# A minibinder against a MarR family regulator

The target is a MarR family DNA-binding transcriptional regulator from the Terrabacteria group.

Target sequence, possibly a single domain: MPNQNLTKSLYEQLANFRYKLRVFIHFSENAAREVGLTPQQHQLMLVIQGYPGRDYATISEVAEKLRITHHACVGLVSRCEKSNLIRRRPNPEDARSVLIALTDKGTELLGLLSDVHLKQLQDLQIDLTSFEVTHQSVRSNSKD

Starting binder sequence: NKRRPGQTAAEYAEEERDYLDFIRMFAPVVREPFSRELLALARRLEAGGDVAEVRAESRAVLARVQDDRRRRRRQ

Backbone model:
Amino acid sequence: MPNQNLTKSLYEQLANFRYKLRVFIHFSENAAREVGLTPQQHQLMLVIQGYPGRDYATISEVAEKLRITHHACVGLVSRCEKSNLIRRRPNPEDARSVLIALTDKGTELLGLLSDVHLKQLQDLQIDLTSFEVTHQSVRSNSKD
Amino acid sequence: NKRRPGQTAAEYAEEERDYLDFIRMFAPVVREPFSRELLALARRLEAGGDVAEVRAESRAVLARVQDDRRRRRRQ
């Protein structure tokens, strides 16, 4: 194997990233609970508001992003709706499907959580572009 | 320090430290007067205040923060 030091460096970076991720997840779950959300409610709201290109989605689209069953997603949506965090509305493009979006309450609560999550990422020195640099621009000392 | 029934001293101390870290994380991202209110709660916790009471008051502050942010956004 040429360049055993490069392989070790990669292991160290991956291990450290997994450590930081565990710290971030623990913080994130606690932060959600302190503002009256379960972690699952928080993730549902984030997936809806962060859906590519729009701020609404169908239940099937959200279930896929969360990697949960449609049935489980329907239950989670119903609980968020009861808490006035999201609302359902008819899909003008397809009357057979229902769109879900955040309410004003949900939007402001997600905004507060997102502000504190950004600060935590900064404090943990998690920079997604630094990890991208590791994947894209690690110069193989590849006189392999 | 008022521990819950069955809670060890170590468990209470961990809860106190975790919650203190939590308040300090939220305080800089909220506007005044809420930031000062949260920091005052953090100081009360450091001075030996009850974790459960501080948590309840902190959650009430955060609920007011949410209402304030929603109101300002809507005008």

The structures and binding effects here are model predictions, so experiments might show something different.

## Trial 1: F22→Y

The replacement modeled here is F22→Y, and it appears to impair binding. It adds a hydroxyl to an aromatic ring in binder helix 1. Neither version is placed reliably on the target, so contacts cannot explain the loss. F22 stays.

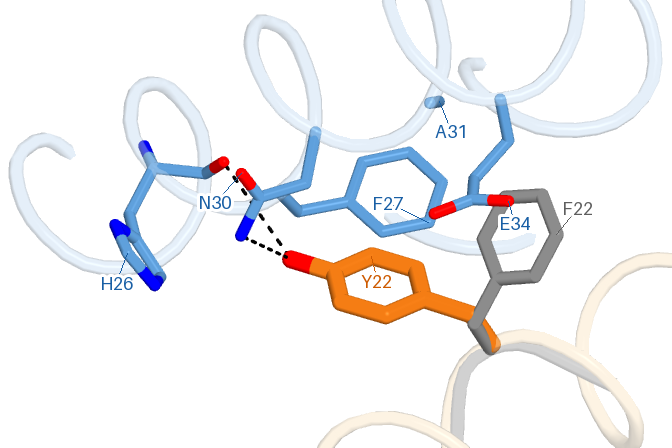
F22→Y, with the old side chain in gray, the new one in orange, and target H26, F27, N30, A31 and E34 in blue. In every panel, a dashed line is a polar contact in that particular model; the text counts only contacts that most of the models share.

## Trial 2: N1→S

With N1→S, the binder is predicted to bind about as strongly as the best design so far, still the starting sequence. One small polar residue replaces another in the binder's opening loop, and the serine makes no lasting contact with the target. N1 is retained.

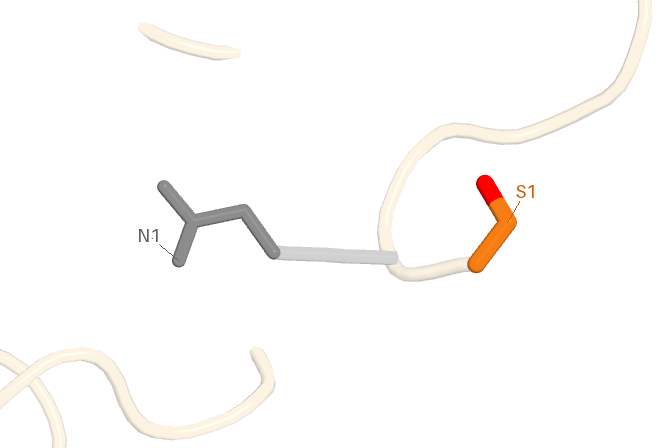
N1→S, with the old binder overlaid on the new pose and no target residue near enough to draw.

## Trial 3: R69→A

The binder bearing R69→A is expected to stick less well than the best design so far. Alanine removes a long, positively charged side chain from helix 3. Without a dependable bound structure, we cannot identify a lost interaction. R69 stays.

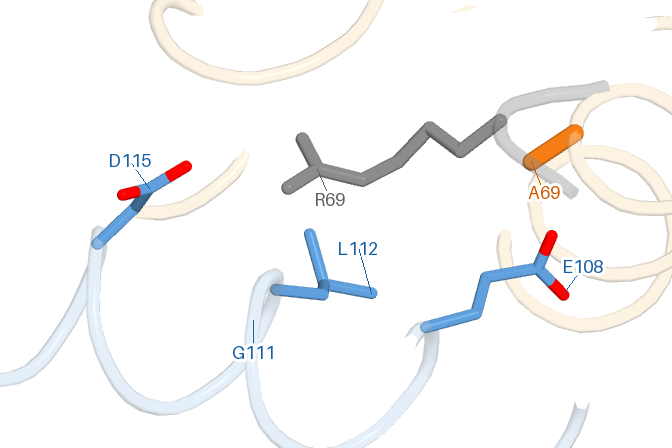
R69→A beside target E108, G111, L112 and D115.

## Trial 4: L62→W

Should the binder carry L62→W, its predicted affinity falls. Tryptophan may be too bulky for this helix 3 position, although neither version docks clearly enough to confirm that. Leucine is kept.

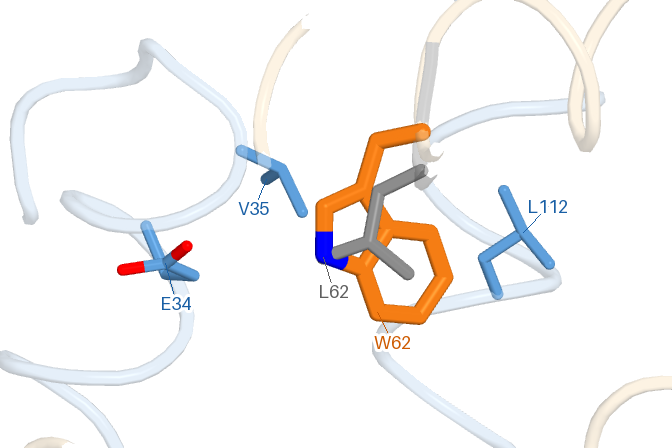
L62→W with target E34, V35 and L112.

## Trial 5: V65→L

The change V65→L leaves the binder's computed hold about the same. This helix 3 side chain grows by one carbon and remains hydrophobic. The binding geometry is uncertain in both cases, and V65 stays.

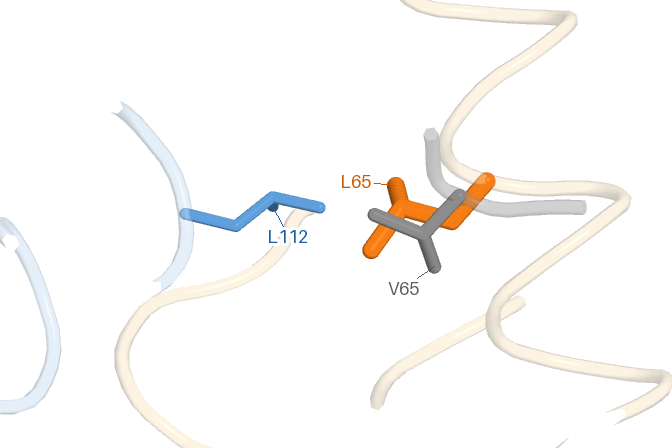
V65→L next to target L112.

## Trial 6: R59→D

Here R59→D is modeled, and it appears to weaken binding. Aspartate reverses a charge in binder helix 3 and generally suits helices less well than arginine. Either could matter, but there are no reliable contacts to judge by. The replacement is dropped.

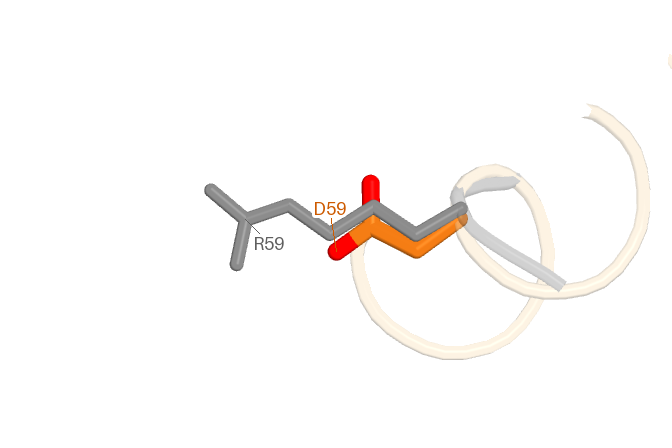
R59→D, with the old binder superimposed on the new pose and no target residue within drawing range.

## Trial 7: R69→E

With R69→E, the binder is predicted to bind more weakly than the best design so far. Its placement remains unresolved. Since alanine and glutamate both do worse at this helix 3 position, we may infer that arginine's positive charge or reach is useful. The starting design stands.

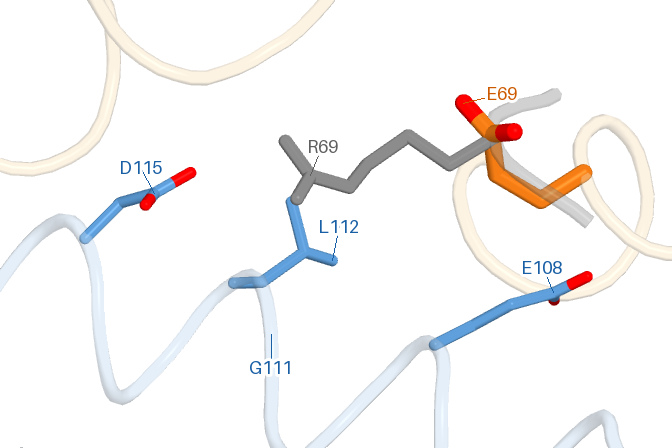
R69→E among target E108, G111, L112 and D115.

## Trial 8: D21→H

The binder bearing D21→H is expected to stick better than the best design so far. It now adopts a well-defined position, in which H21 of helix 1 lies against target F27 and hydrogen-bonds to target Q120. A histidine ring plausibly makes a better neighbor for phenylalanine than a charged carboxylate does. H21 is carried forward.

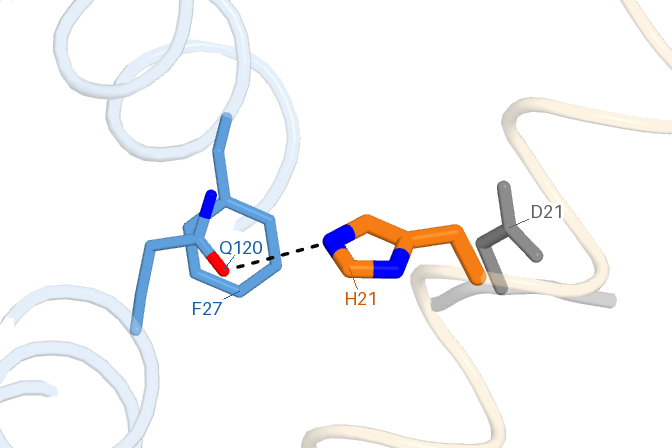
D21→H with target F27 and Q120.

## Trial 9: Q7→R + M25→Q + V30→T

Should the binder carry Q7→R + M25→Q + V30→T, its computed affinity drops. In helix 1, M25 rests against target F27, K119, Q120 and D123. Glutamine still meets F27 but forms hydrogen bonds to the others. In the binder's loops, position 7 has no stable contact either way, and position 30 loses a faint touch on target L112.

The new hydrogen bonds may not repay the loss of methionine's nonpolar packing, but no single replacement can be blamed. None is kept.

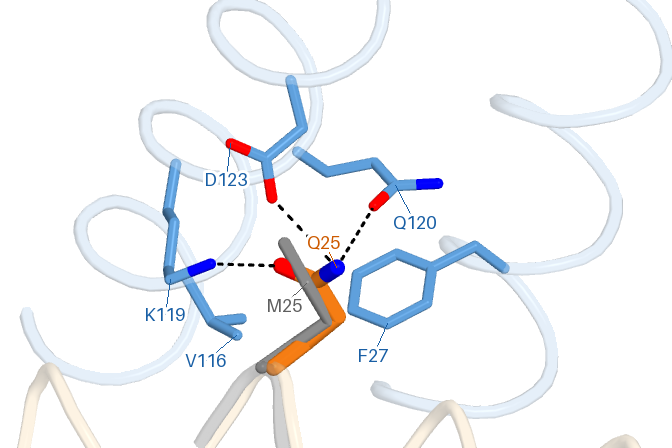
M25→Q among target F27, V116, K119, Q120 and D123.

## Trial 10: F26→Y

The change F26→Y loosens the binder's predicted hold. F26, in helix 1, sits on a hydrophobic patch formed by target A31, L112 and V116. Tyrosine keeps the L112 and V116 contacts, reaches target V35 and hydrogen-bonds to the backbone of A31. Taking its hydroxyl out of water may cost more than that bond returns. Binder F26 stays.

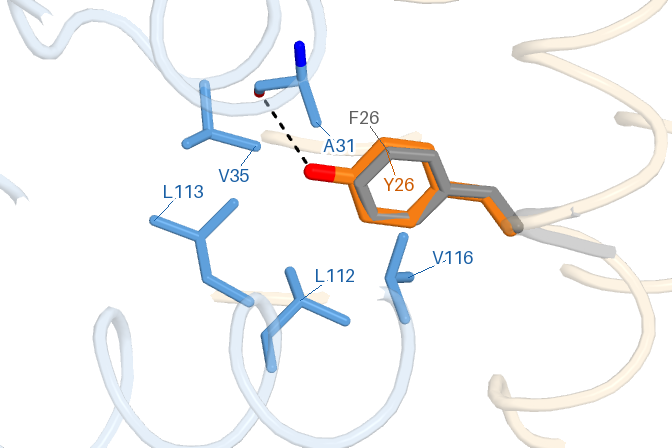
F26→Y with target A31, V35, L112, L113 and V116.

## Trial 11: Q66→V

The replacement modeled in this case is Q66→V, and it appears to enhance binding. Q66 in helix 3 contacts target L109, while valine contacts both L109 and E108. Binder L62 also gains packing against target V35. Meanwhile, binder D18 and H21 lose their hydrogen bonds to target H26 and Q120, respectively, and binder M25 parts from target D123.

A compact nonpolar side chain probably suits the target's leucine better than an amide, enough to outweigh those losses. V66 is carried forward with H21.

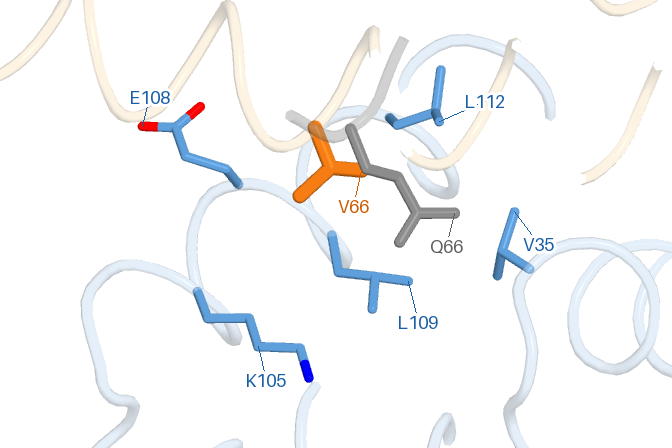
Q66→V with target V35, K105, E108, L109 and L112.

## Trial 12: Y19→L + F22→T + R70→V

With Y19→L + F22→T + R70→V, the binder is predicted to bind far more strongly than the best design so far. In helix 1, Y19 presses against target E34 and hydrogen-bonds to it, whereas leucine only grazes it. Binder position 22 trades contact with target F27 and N30 for contact with E34. In helix 3, V70 meets the same target residues as the arginine: D104, K105 and E108. Elsewhere, binder D18 gains packing and a hydrogen bond with target H26, and binder L62 reaches target E34.

Each new side chain is smaller, which may let the helices settle more snugly. Their individual contributions are unknown, and all three are carried forward.

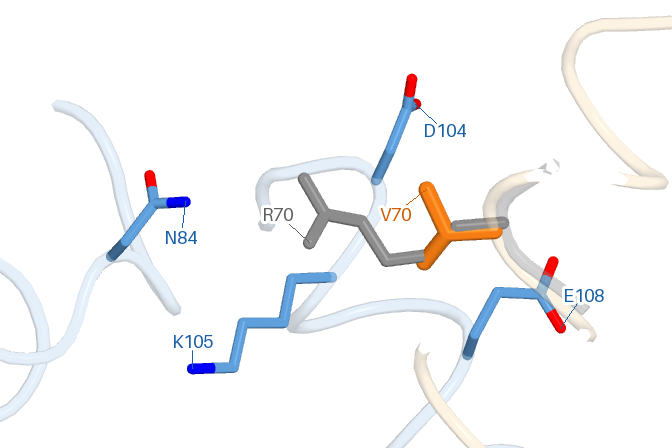
R70→V with target N84, D104, K105 and E108.

## Trial 13: R74→P

The binder bearing R74→P is expected to stick about as well as the best design so far. Proline gives up a salt bridge to target D104 and makes no persistent contact in return. At the very end of helix 3, both that bridge and proline's helix-breaking tendency may matter little. R74 remains.

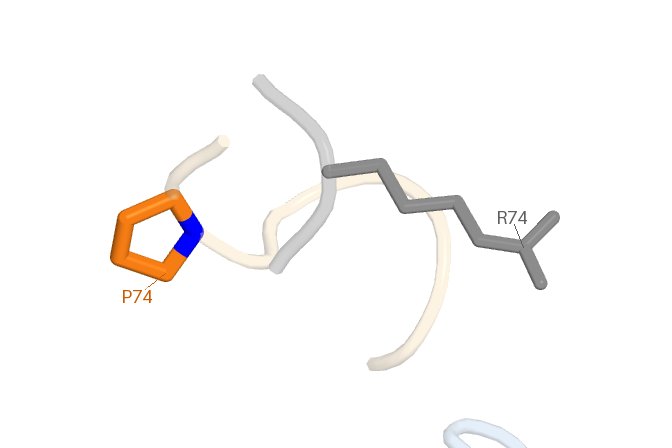
R74→P, with the old binder laid over the new pose and no target residue close enough to show.

## Trial 14: R31→K

Should the binder carry R31→K, its predicted affinity holds roughly steady. Arginine in this loop does not consistently touch the target, and lysine merely brushes target S142. A swap that preserves charge at the edge of the interface presumably changes little. R31 is retained.

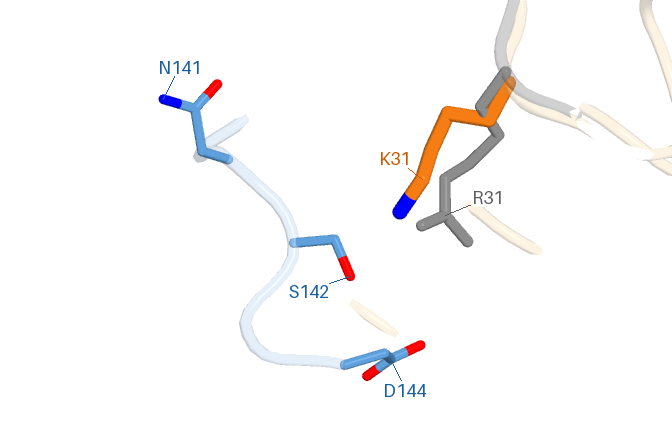
R31→K near target N141, S142 and D144.

## Trial 15: E16→M + P28→K + L39→R

The change E16→M + P28→K + L39→R makes the computed hold neither appreciably tighter nor looser. Binder positions 16 (helix 1) and 39 (helix 2) have no regular target partner before or after. Like P28, the new lysine in helix 1 leans on target K119. It adds a salt bridge to target D123 but brings its positive charge close to that of K119. Binder V70 also loses contact with target K105. These effects may cancel, and the set is not kept.

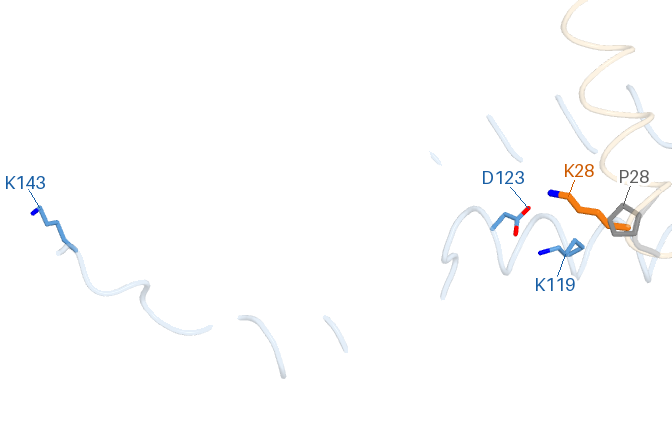
P28→K with target K119, D123 and K143.

## Trial 16: M25→F + F26→L + P28→S

Modeled together, M25→F + F26→L + P28→S appear to impair binding. All lie in helix 1. F25 keeps methionine's partners and adds target V116 and D123. L26 retains target L112 and V116 but loses A31 and V35, while S28 only skims target K119. Elsewhere, binder D18 gains a hydrogen bond to target N30, and binder L19 and T22 settle against target E34 and A31, respectively. Binder R59 and L62 stop packing against E34.

Leucine may underfill the hydrophobic patch, though this trial does not isolate it. The replacements are dropped.

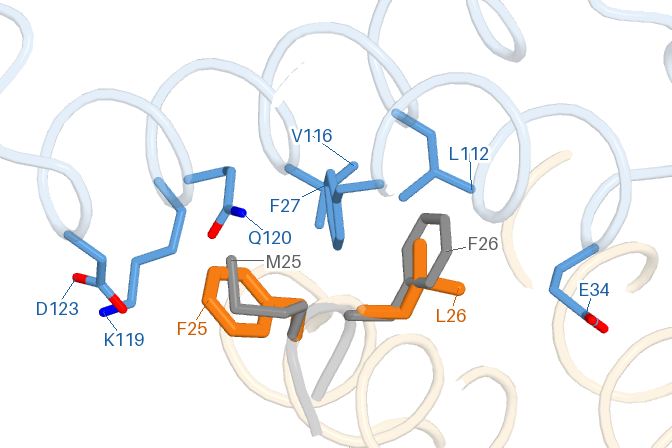
M25→F + F26→L with target F27, E34, L112, V116, K119, Q120 and D123.

## The best design overall

The design from trial 12 ranks highest. It carries Y19→L + D21→H + F22→T + Q66→V + R70→V and is predicted to bind far better than the start, with a confidently modeled interface.

Final sequence: NKRRPGQTAAEYAEEERDLLHTIRMFAPVVREPFSRELLALARRLEAGGDVAEVRAESRAVLARVVDDRVRRRRQ

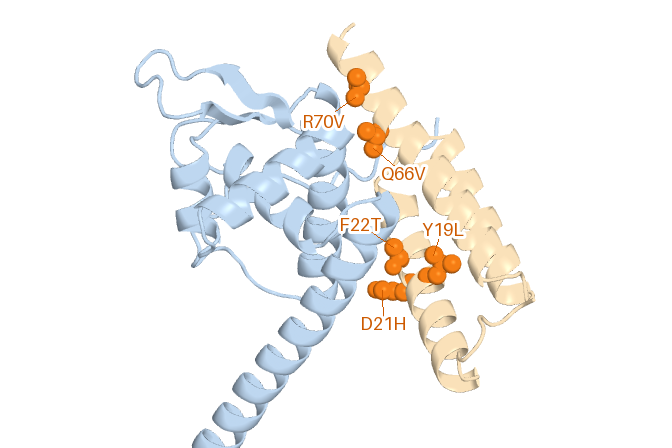
The whole final complex, with the target in pale blue, the binder in pale orange, and side chains that differ from the start as orange spheres.

## What this target wants from a binder

The predictions favor a nonpolar center presented by binder helices 1 and 3. Binder F26 covers target A31, V35, L112 and V116, while binder H21 and M25 offer a ring and a flexible nonpolar chain to target F27. Binder P28 and V29 lie against target K119. Modest aliphatic side chains at binder L62, V65 and V66 meet target V35, L112 and L109, respectively. The smaller binder residues L19, T22 and V70 are favored as a group.

Around this center, the favored design pairs arginines with target acids: binder R55 and R59 with E34, R69 with D115, and R73 with D104 and E108. Binder D18 hydrogen-bonds to target H26, while the salt bridge from binder R74 seems dispensable.

The predictions argue against removing the positive charge at binder position 69, reversing it at 59, placing aspartate at 21, or putting tryptophan at 62. They also discourage adding polar groups to the nonpolar center, as with tyrosine at 26, even when a new hydrogen bond forms.